The target was a bacterial 8-oxo-dGTP diphosphatase, an enzyme of the kind that hydrolyzes oxidized guanine nucleotides before they can enter DNA.

Target sequence: MQAAERNGFFWPRLGAGVLVFRNEHVLLIQRSQPPYRDHWTPPGGKVEPGETVLQAAQRELMEECSIVAQHYAFLDFHEFIDINNTSFPTHYVVLNYFAEYASGEVRAGADVADAGWFHCRELSRMAVTPATREAVARAIRLRSA

The site was a mostly helical surface where target Arg121, Arg133, Glu134, Arg138 and Arg141 surrounded the nonpolar Pro130, Ala137 and Ile140. The binder was a 64-residue minibinder that met it with two helices.

Starting sequence: SKLDQLDIELEKAVAKYRKKMRELKKNAKKLSDEEFERISDKYDDEEYKDMDKIIEALLDVAEQ

Predicted structure:
């Protein structure tokens, strides 16, 4: 989640993420790069020129997990700001959806260390980020409404 | 309702963690990388314990 460098300044980037549920299981990827290397997060990545945030979430889900989801709904957003990191300056606003599994068998894409379905009760036994725990809690609440 | 109570507990846990992390980052220049990481890990563990209880409670409501 590196900031965009332009004319000697670091600028915020947009990201898109999606928590995909299949019953009580959630789809997560394991990060291969800083920040939070080896931690589990929702699938997601950069919003590219010419696509909507929703299109970016769908594209990243396919690239990282080989999964198609349906019934996308807005969940929340998170800000990842660490602009003074000399090795990896970070400034991202990530817009998150939650969605329901539609089709596909999970297969980790080249840029993630792993991907899989995890029962929501198993998250306590995993290295998940605080942002991931918050997102899962909110999504479970909204799916229960 | 039970869900309304859990919303309150969720936002309290999030606010507590965010406040602690803001103070840690504000003081980061006074800390070695190792000290920063030790304190950050401590706060992550506290957040994890709080959130684990909340997630379990939410799942219990969803199963009923």
């Amino acid at each position: 989640m590196q900031a965009a460098e332009r004319n000697g300044f670091f600028w915020p980037r947009l990201g898109a993420g999606v928590l995909v549920f299949r019953n009580e299981h959630v789809l997560l990827i394991q990060r291969s790069q800083p920040p939070y290397r080896d931690h589990w997060t929702p699938p997601g990545g950069k919003v590219e020129p010419g696509e909507t945030v929703l299109q970016a979430a769908q594209r990243e889900l396919m690239e990282e997990c080989s999964i198609v989801a349906q019934h996308y709904a807005f969940l929340d957003f998170h800000e990842f700001i660490d602009i003074n990191n000399t090795s990896f300056p970070t400034h991202y606003v990530v817009l998150n959806y939650f969605a329901e599994y539609a089709s596909g068998e999970v297969r980790a894409g080249a840029d993630v260390a792993d991907a899989g379905w995890f029962h929501c009760r198993e998250l306590s036994r995993m290295a998940v980020t605080p942002a991931t725990r918050e997102a899962v809690a909110r999504a479970i609440r909204l799916r229960s409404a | 309702s039970k869900l309304d109570q859990l919303d309150i507990e969720l936002e309290k846990a999030v606010a507590k963690y965010r406040k602690k992390m803001r103070e840690l980052k504000k003081n980061a220049k006074k800390l070695s990388d190792e000290e920063f990481e030790r304190i950050s890990d401590k706060y992550d563990d506290e957040e994890y314990k709080d959130m684990d209880k909340i997630i379990e409670a939410l799942l219990d409501v969803a199963e009923q």

On binder helix 1, Asp4 and Asp7 paired with target Arg141, Glu11 with Arg138, and Arg18 with Glu134. Helix 2 laid Met51, Ile55, Leu58 and Leu59 against the target, while its Glu56, Asp60 and Glu63 gathered around target Arg121.

All structures were modeled, and every statement about binding is a prediction drawn from those modeled interfaces, not a measurement. Each design was built on and compared with the best one so far, called the reference. Residues numbered above 64 are the target's, and lower numbers are the binder's unless marked otherwise.

## Design 1: positions 44, 52 and 55

Asp44Lys, Asp52Glu and Ile55Tyr together were predicted to weaken binding greatly. In the starting design, these helix 2 residues had different roles: Asp44 only grazed Pro130 and Arg133, Asp52 rested on Ser124, and Ile55 sat against Ala137. The variant could not be placed reliably on the target, so there were no new contacts to interpret. Tyrosine may have been too bulky at 55, or the lysine unwelcome near Arg133. The starting design remained the reference.

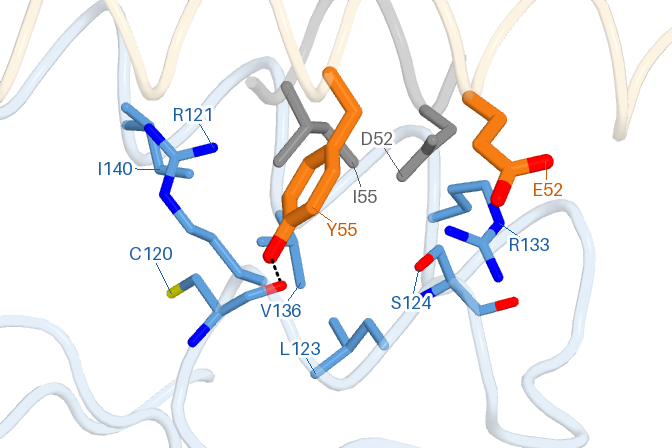
Ile55Tyr and Asp52Glu near target Ser124, Arg133, Val136 and Ile140, with old side chains in gray, new ones in orange and target residues in blue. Dashes in these pictures mark polar contacts in a single prediction; the discussion ignores those that don't recur across predictions.

## Design 2: positions 28 and 48

With Ala28Arg and Tyr48Asn, computed binding went up sharply. Ala28 on helix 1 had no steady partner, whereas arginine reached Asn84 and formed a salt bridge with Asp82. Nearby, Lys29 and Asp33 picked up contacts with the target loop from Asn84 to Thr86.

On helix 2, Tyr48 had leaned on Ser124 and Arg133 and hydrogen-bonded to the Ser124 backbone. The smaller asparagine fitted against Pro130 and hydrogen-bonded to Arg133, which lost its salt bridge with Glu47. This design alone could not apportion the gain. Both substitutions were carried forward in the new reference.

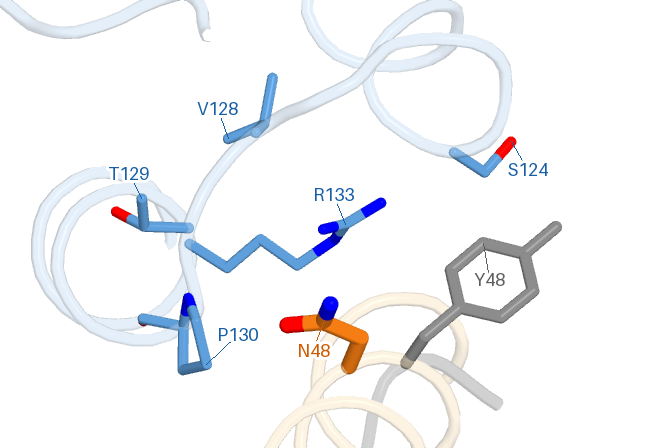
Tyr48Asn beside target Ser124, Val128, Pro130 and Arg133.

## Design 3: positions 28, 47 and 48

Arg28Ala, Glu47Gln and Asn48Tyr came out far behind in the prediction. Alanine gave up the Asp82 salt bridge, and tyrosine touched Pro130 and Arg133 without asparagine's hydrogen bond. Gln47 removed a negative charge beside Glu134 and hydrogen-bonded to the Pro130 backbone, but that evidently did not make up for undoing the previous pair.

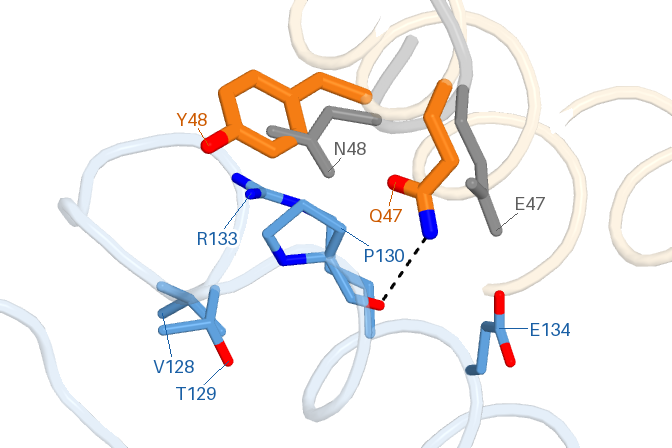
Asn48Tyr and Glu47Gln with target Pro130, Arg133 and Glu134.

## Design 4: positions 51 and 52

The pair Met51Gln and Asp52Asn was strongly disfavored by the calculation. Met51 had lain along Arg133 and Glu134, and glutamine traded that packing for a hydrogen bond to the Glu134 backbone. Asn52 stayed on Ser124 but lost aspartate's salt bridge to Arg133. Long charged side chains have nonpolar stems that methionine can cover well, so the loss of that cover, the charge pair or both could explain the drop.

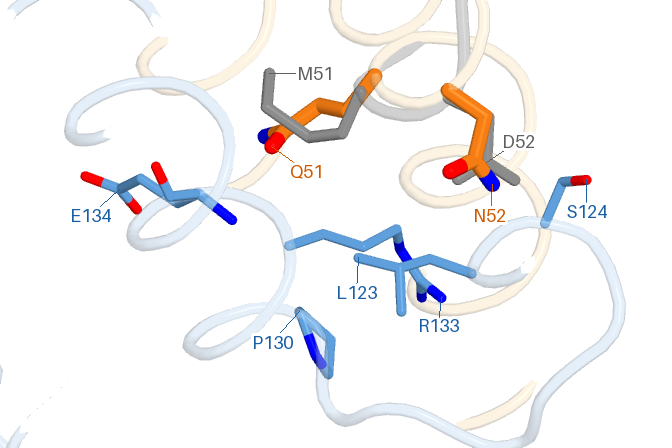
Asp52Asn and Met51Gln facing target Ser124, Arg133 and Glu134.

## Design 5: positions 28 and 48

Computed binding fell steeply with Arg28Gly and Asn48Phe. Glycine, a poor helix former, kept none of arginine's contacts with Asp82 and Asn84. Phenylalanine still met Pro130 and Arg133 but could not hydrogen-bond to the arginine. As in design 3, an aromatic ring at 48 arrived together with the loss of Arg28, leaving the two effects entangled.

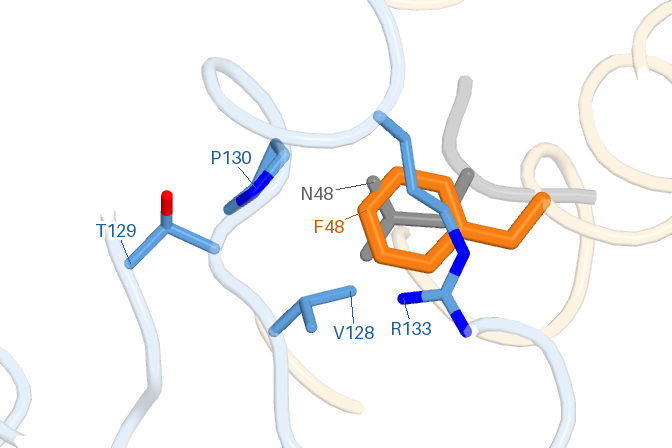
Asn48Phe next to target Val128, Thr129, Pro130 and Arg133.

## Design 6: positions 28, 33 and 37

Arg28Gln, Asp33Glu and Glu37Asp left predicted binding about the same. None of the new side chains held a steady contact. The Asp82 salt bridge was gone, as were Asp33's hydrogen bonds to Thr86 and Glu37's faint touch on Asn85. Elsewhere, Tyr17 regained Pro130 and Ile55 shifted toward Cys120 and Val136.

The loop contacts therefore looked dispensable, which pointed to position 48 as the likelier cause of the swings in designs 2, 3 and 5. Design 2 stayed the reference.

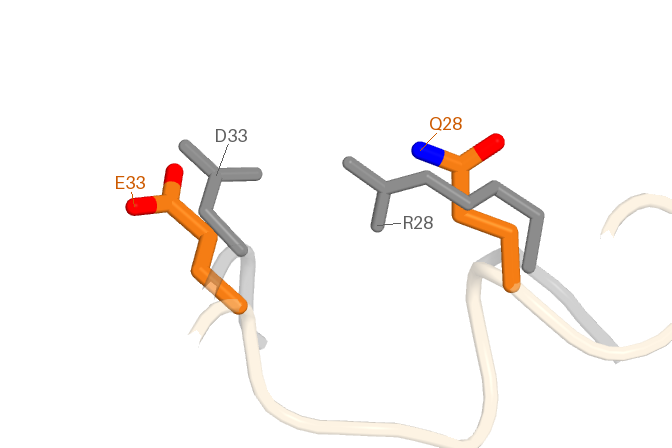
Asp33Glu and Arg28Gln, with the old binder superposed on the new pose and no target residue near enough to draw.

## Design 7: positions 18 and 59

Arg18Asn with Leu59Glu was predicted to weaken binding substantially. Asn18 lost touch with the target, giving up the salt bridge to Glu134 along with an awkward closeness to Arg138. Glu59 kept leucine's neighbors, Cys120, Arg121 and Ile140, but brought a carboxylate into a largely nonpolar spot without forming a salt bridge. Stripping water from an unpaired charge is costly, so either substitution could have been responsible.

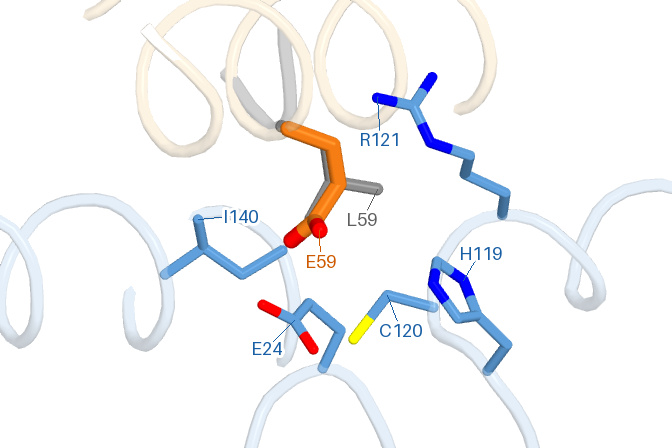
Leu59Glu among target Cys120, Arg121 and Ile140.

## Design 8: positions 33, 37 and 59

The combination of Asp33Glu, Glu37Ser and Leu59Pro fell far behind in the prediction. No trustworthy bound arrangement emerged. Since design 6 had tolerated Asp33Glu and a change at 37, proline was the main suspect. It lacks the backbone NH that a helix relies on, and it probably distorted the stretch where Leu59 had covered Cys120, Arg121 and Ile140.

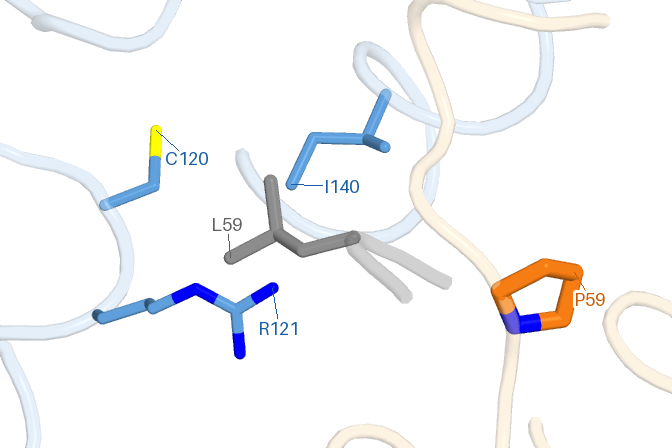
Leu59Pro, with the variant overlaid on the earlier design's pose, near target Cys120, Arg121 and Ile140.

## Design 9: positions 25, 47 and 58

Lys25Asn, Glu47Ala and Leu58Gln were predicted to strengthen binding. Ala47 kept the contact with Pro130 while removing a negative charge next to Glu134. Leu58 had rested on Ala137 and Arg141, whereas glutamine lay against Ala137 and Ile140 and hydrogen-bonded to the Ala137 backbone. Asn25 lost lysine's hydrogen bond to the Ile81 backbone.

Elsewhere, Asp7 recovered its salt bridge to Arg141, and Tyr17 and Met51 closed onto Pro130, though Leu3 and Leu10 lost some contact. Reduced repulsion and the new backbone bond were both plausible contributors, but neither was tested alone. All three substitutions passed into the new reference.

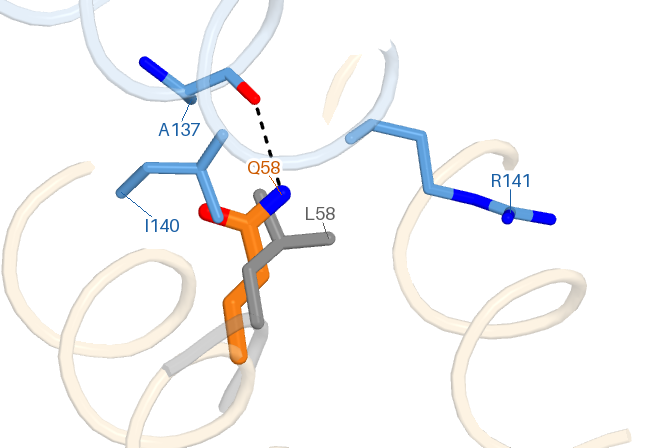
Leu58Gln alongside target Ala137, Ile140 and Arg141.

## Design 10: positions 51 and 52

Met51Gln and Asp52Arg sent computed binding down sharply. This time glutamine kept methionine's contacts with Pro130, Arg133 and Glu134 and added a hydrogen bond to the Glu134 backbone. Arg52 still lay on Ser124 and Arg133, but replaced a salt bridge with two adjacent positive charges. That repulsion probably hurt, although the Met51Gln shared with design 4 also suggested a preference for a nonpolar side chain at 51.

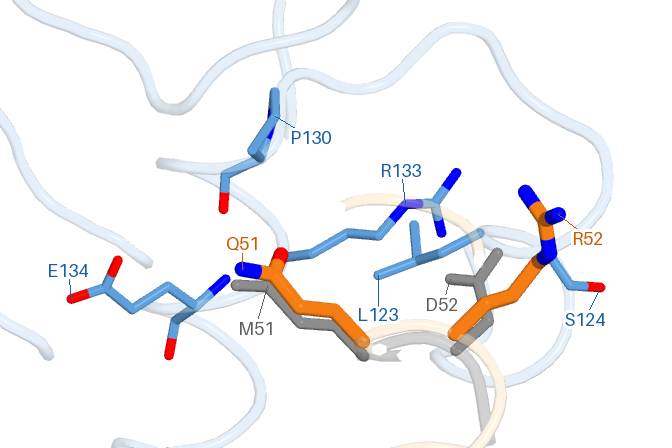
Met51Gln and Asp52Arg with target Ser124, Pro130, Arg133 and Glu134.

## Design 11: positions 28, 33 and 56

Arg28His, Asp33Phe and Glu56Lys came out roughly level with the reference in the prediction and were not kept. His28 hydrogen-bonded to Asn84 in place of the Asp82 salt bridge, and Phe33 let go of Asn85 and Thr86. Lys56 turned an attraction to Arg121 into a like-charge pairing, perhaps tolerated because Asp60 and Glu63 still partnered that arginine.

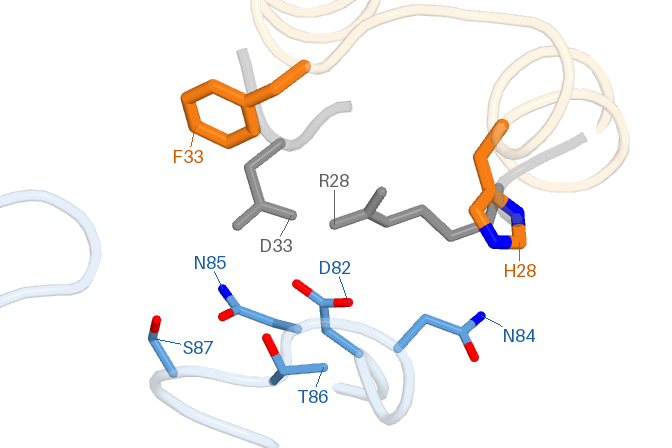
Arg28His and Asp33Phe by target Asp82, Asn84, Asn85 and Thr86.

## Design 12: positions 33 and 63

Asp33Glu plus Glu63Arg made no appreciable difference to computed binding, so the reference stood. Glu33 again lost the Asn85 and Thr86 contacts. Near the binder's C-terminus, Glu63 had paired with Arg121 while sitting close to target Glu24, and arginine reversed those relationships. Either charge met both an attraction and a repulsion there, which may explain the tie.

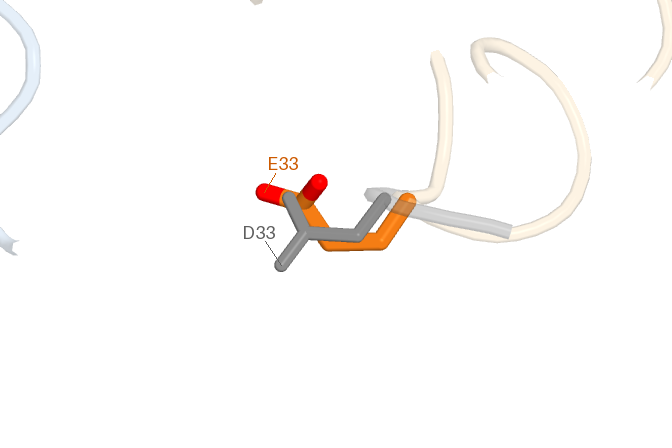
Asp33Glu, with the old binder aligned to the new pose and no target residue within drawing range.

## Design 13: positions 29, 48 and 58

Lys29Asp, Asn48Tyr and Gln58Leu were heavily disfavored by the calculation. In the reference, Asn48 hydrogen-bonded to both Arg133 and the Val128 backbone. Tyrosine spread over Thr129, Pro130 and Arg133 but made neither bond. Leu58 returned to Arg141 and lost the Ala137 backbone bond, while Asp29 dropped away from Asn84. An aromatic residue at 48 thus accompanied a large loss even with Arg28 present, although the other two substitutions may have shared the blame.

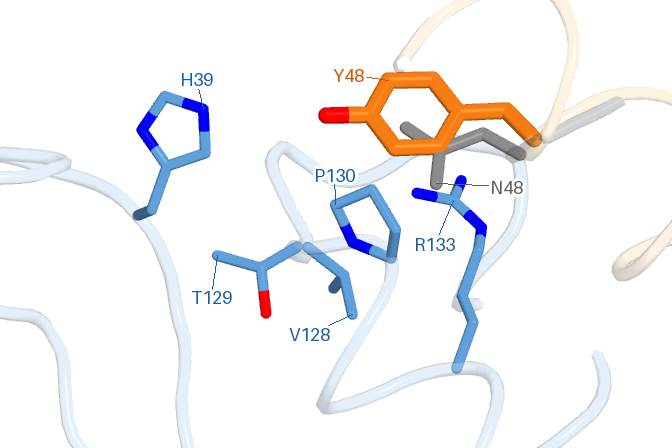
Asn48Tyr near target Val128, Thr129, Pro130 and Arg133.

## Design 14: positions 33, 37 and 52

Predicted binding held steady with Asp33Lys, Glu37Arg and Asp52Ser, and none was retained. Neither Lys33 nor Arg37 engaged the loop, though Arg18, Asn25 and Arg28 found new contacts with His78, Asp82 and Asn85, respectively. Ser52 stayed on Ser124 and replaced the Arg133 salt bridge with a hydrogen bond. A negative charge at 52 thus seemed optional, at least while a polar link to Arg133 survived, which had not been the case in designs 4 and 10.

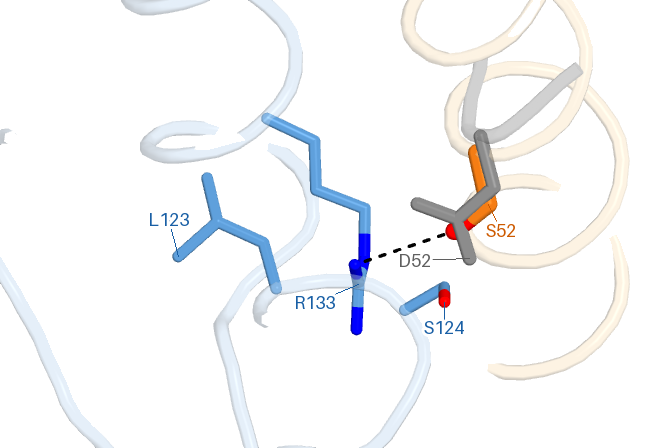
Asp52Ser with target Leu123, Ser124 and Arg133.

## Design 15: positions 33 and 56

Asp33Asn and Glu56Phe were neither favored nor disfavored by the calculation, leaving the reference in place. Asn33 kept a hydrogen bond to Thr86 but not the contact with Asn85. Phe56 lay against Arg121 without glutamate's salt bridge, supporting the inference from design 11 that this charge pair was expendable.

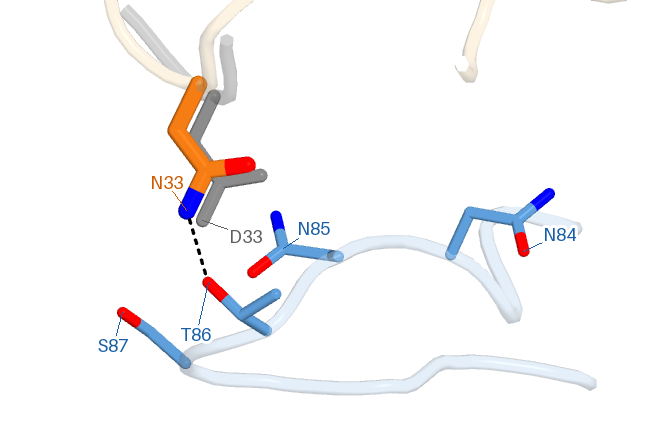
Asp33Asn beside the target loop from Asn84 to Ser87.

## Design 16: positions 37 and 44

After Glu37Gln and Asp44Asn, computed binding was essentially unchanged, and neither was adopted. Position 37 went from brushing Asn85 to no steady contact, and Asn44 sat on Pro130 as aspartate had. Neither acid had been in a salt bridge, so neutralizing them presumably cost little.

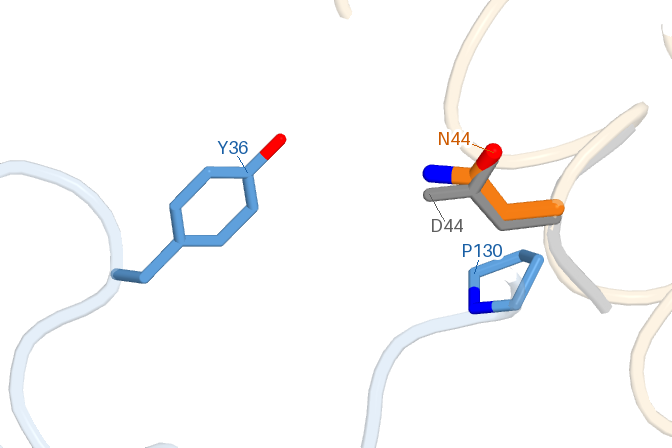
Asp44Asn near target Tyr36 and Pro130.

## What the predictions favored

The best design overall was design 9, which carried Lys25Asn, Ala28Arg, Glu47Ala, Tyr48Asn and Leu58Gln. It came out far ahead of the start in the prediction, with a confidently modeled interface.

Final sequence: SKLDQLDIELEKAVAKYRKKMRELNKNRKKLSDEEFERISDKYDDEANKDMDKIIEAQLDVAEQ

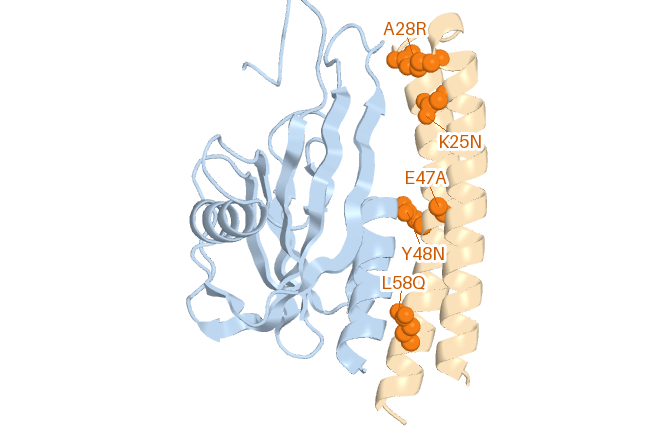
The whole final complex, with the target in pale blue, the binder in pale orange and side chains that differ from the start as orange spheres.

The predictions favored a helix 2 closely matched to the target surface from Pro130 to Ile140. The most consistent signal was a compact hydrogen-bonding asparagine at 48, reaching Arg133 and the Val128 backbone. Around it, the preferred set was nonpolar Met51, Ile55 and Leu59, an aspartate or serine at 52 to engage Arg133, a small neutral residue at 47, and glutamine at 58. Because substitutions always came in groups, each of these preferences remained an inference.

Helix 1 supplied acids at 4, 7 and 11 for Arg141 and Arg138, which were never varied, and Arg18 for Glu134. Positions 28, 33, 37, 56 and 63 accepted quite different side chains, even at the expense of salt bridges or hydrogen bonds. The features to avoid, judging by the disfavored designs, were aromatic rings at 48 or 55, glutamine at 51, a positive charge facing Arg133, and a carboxylate or proline at 59.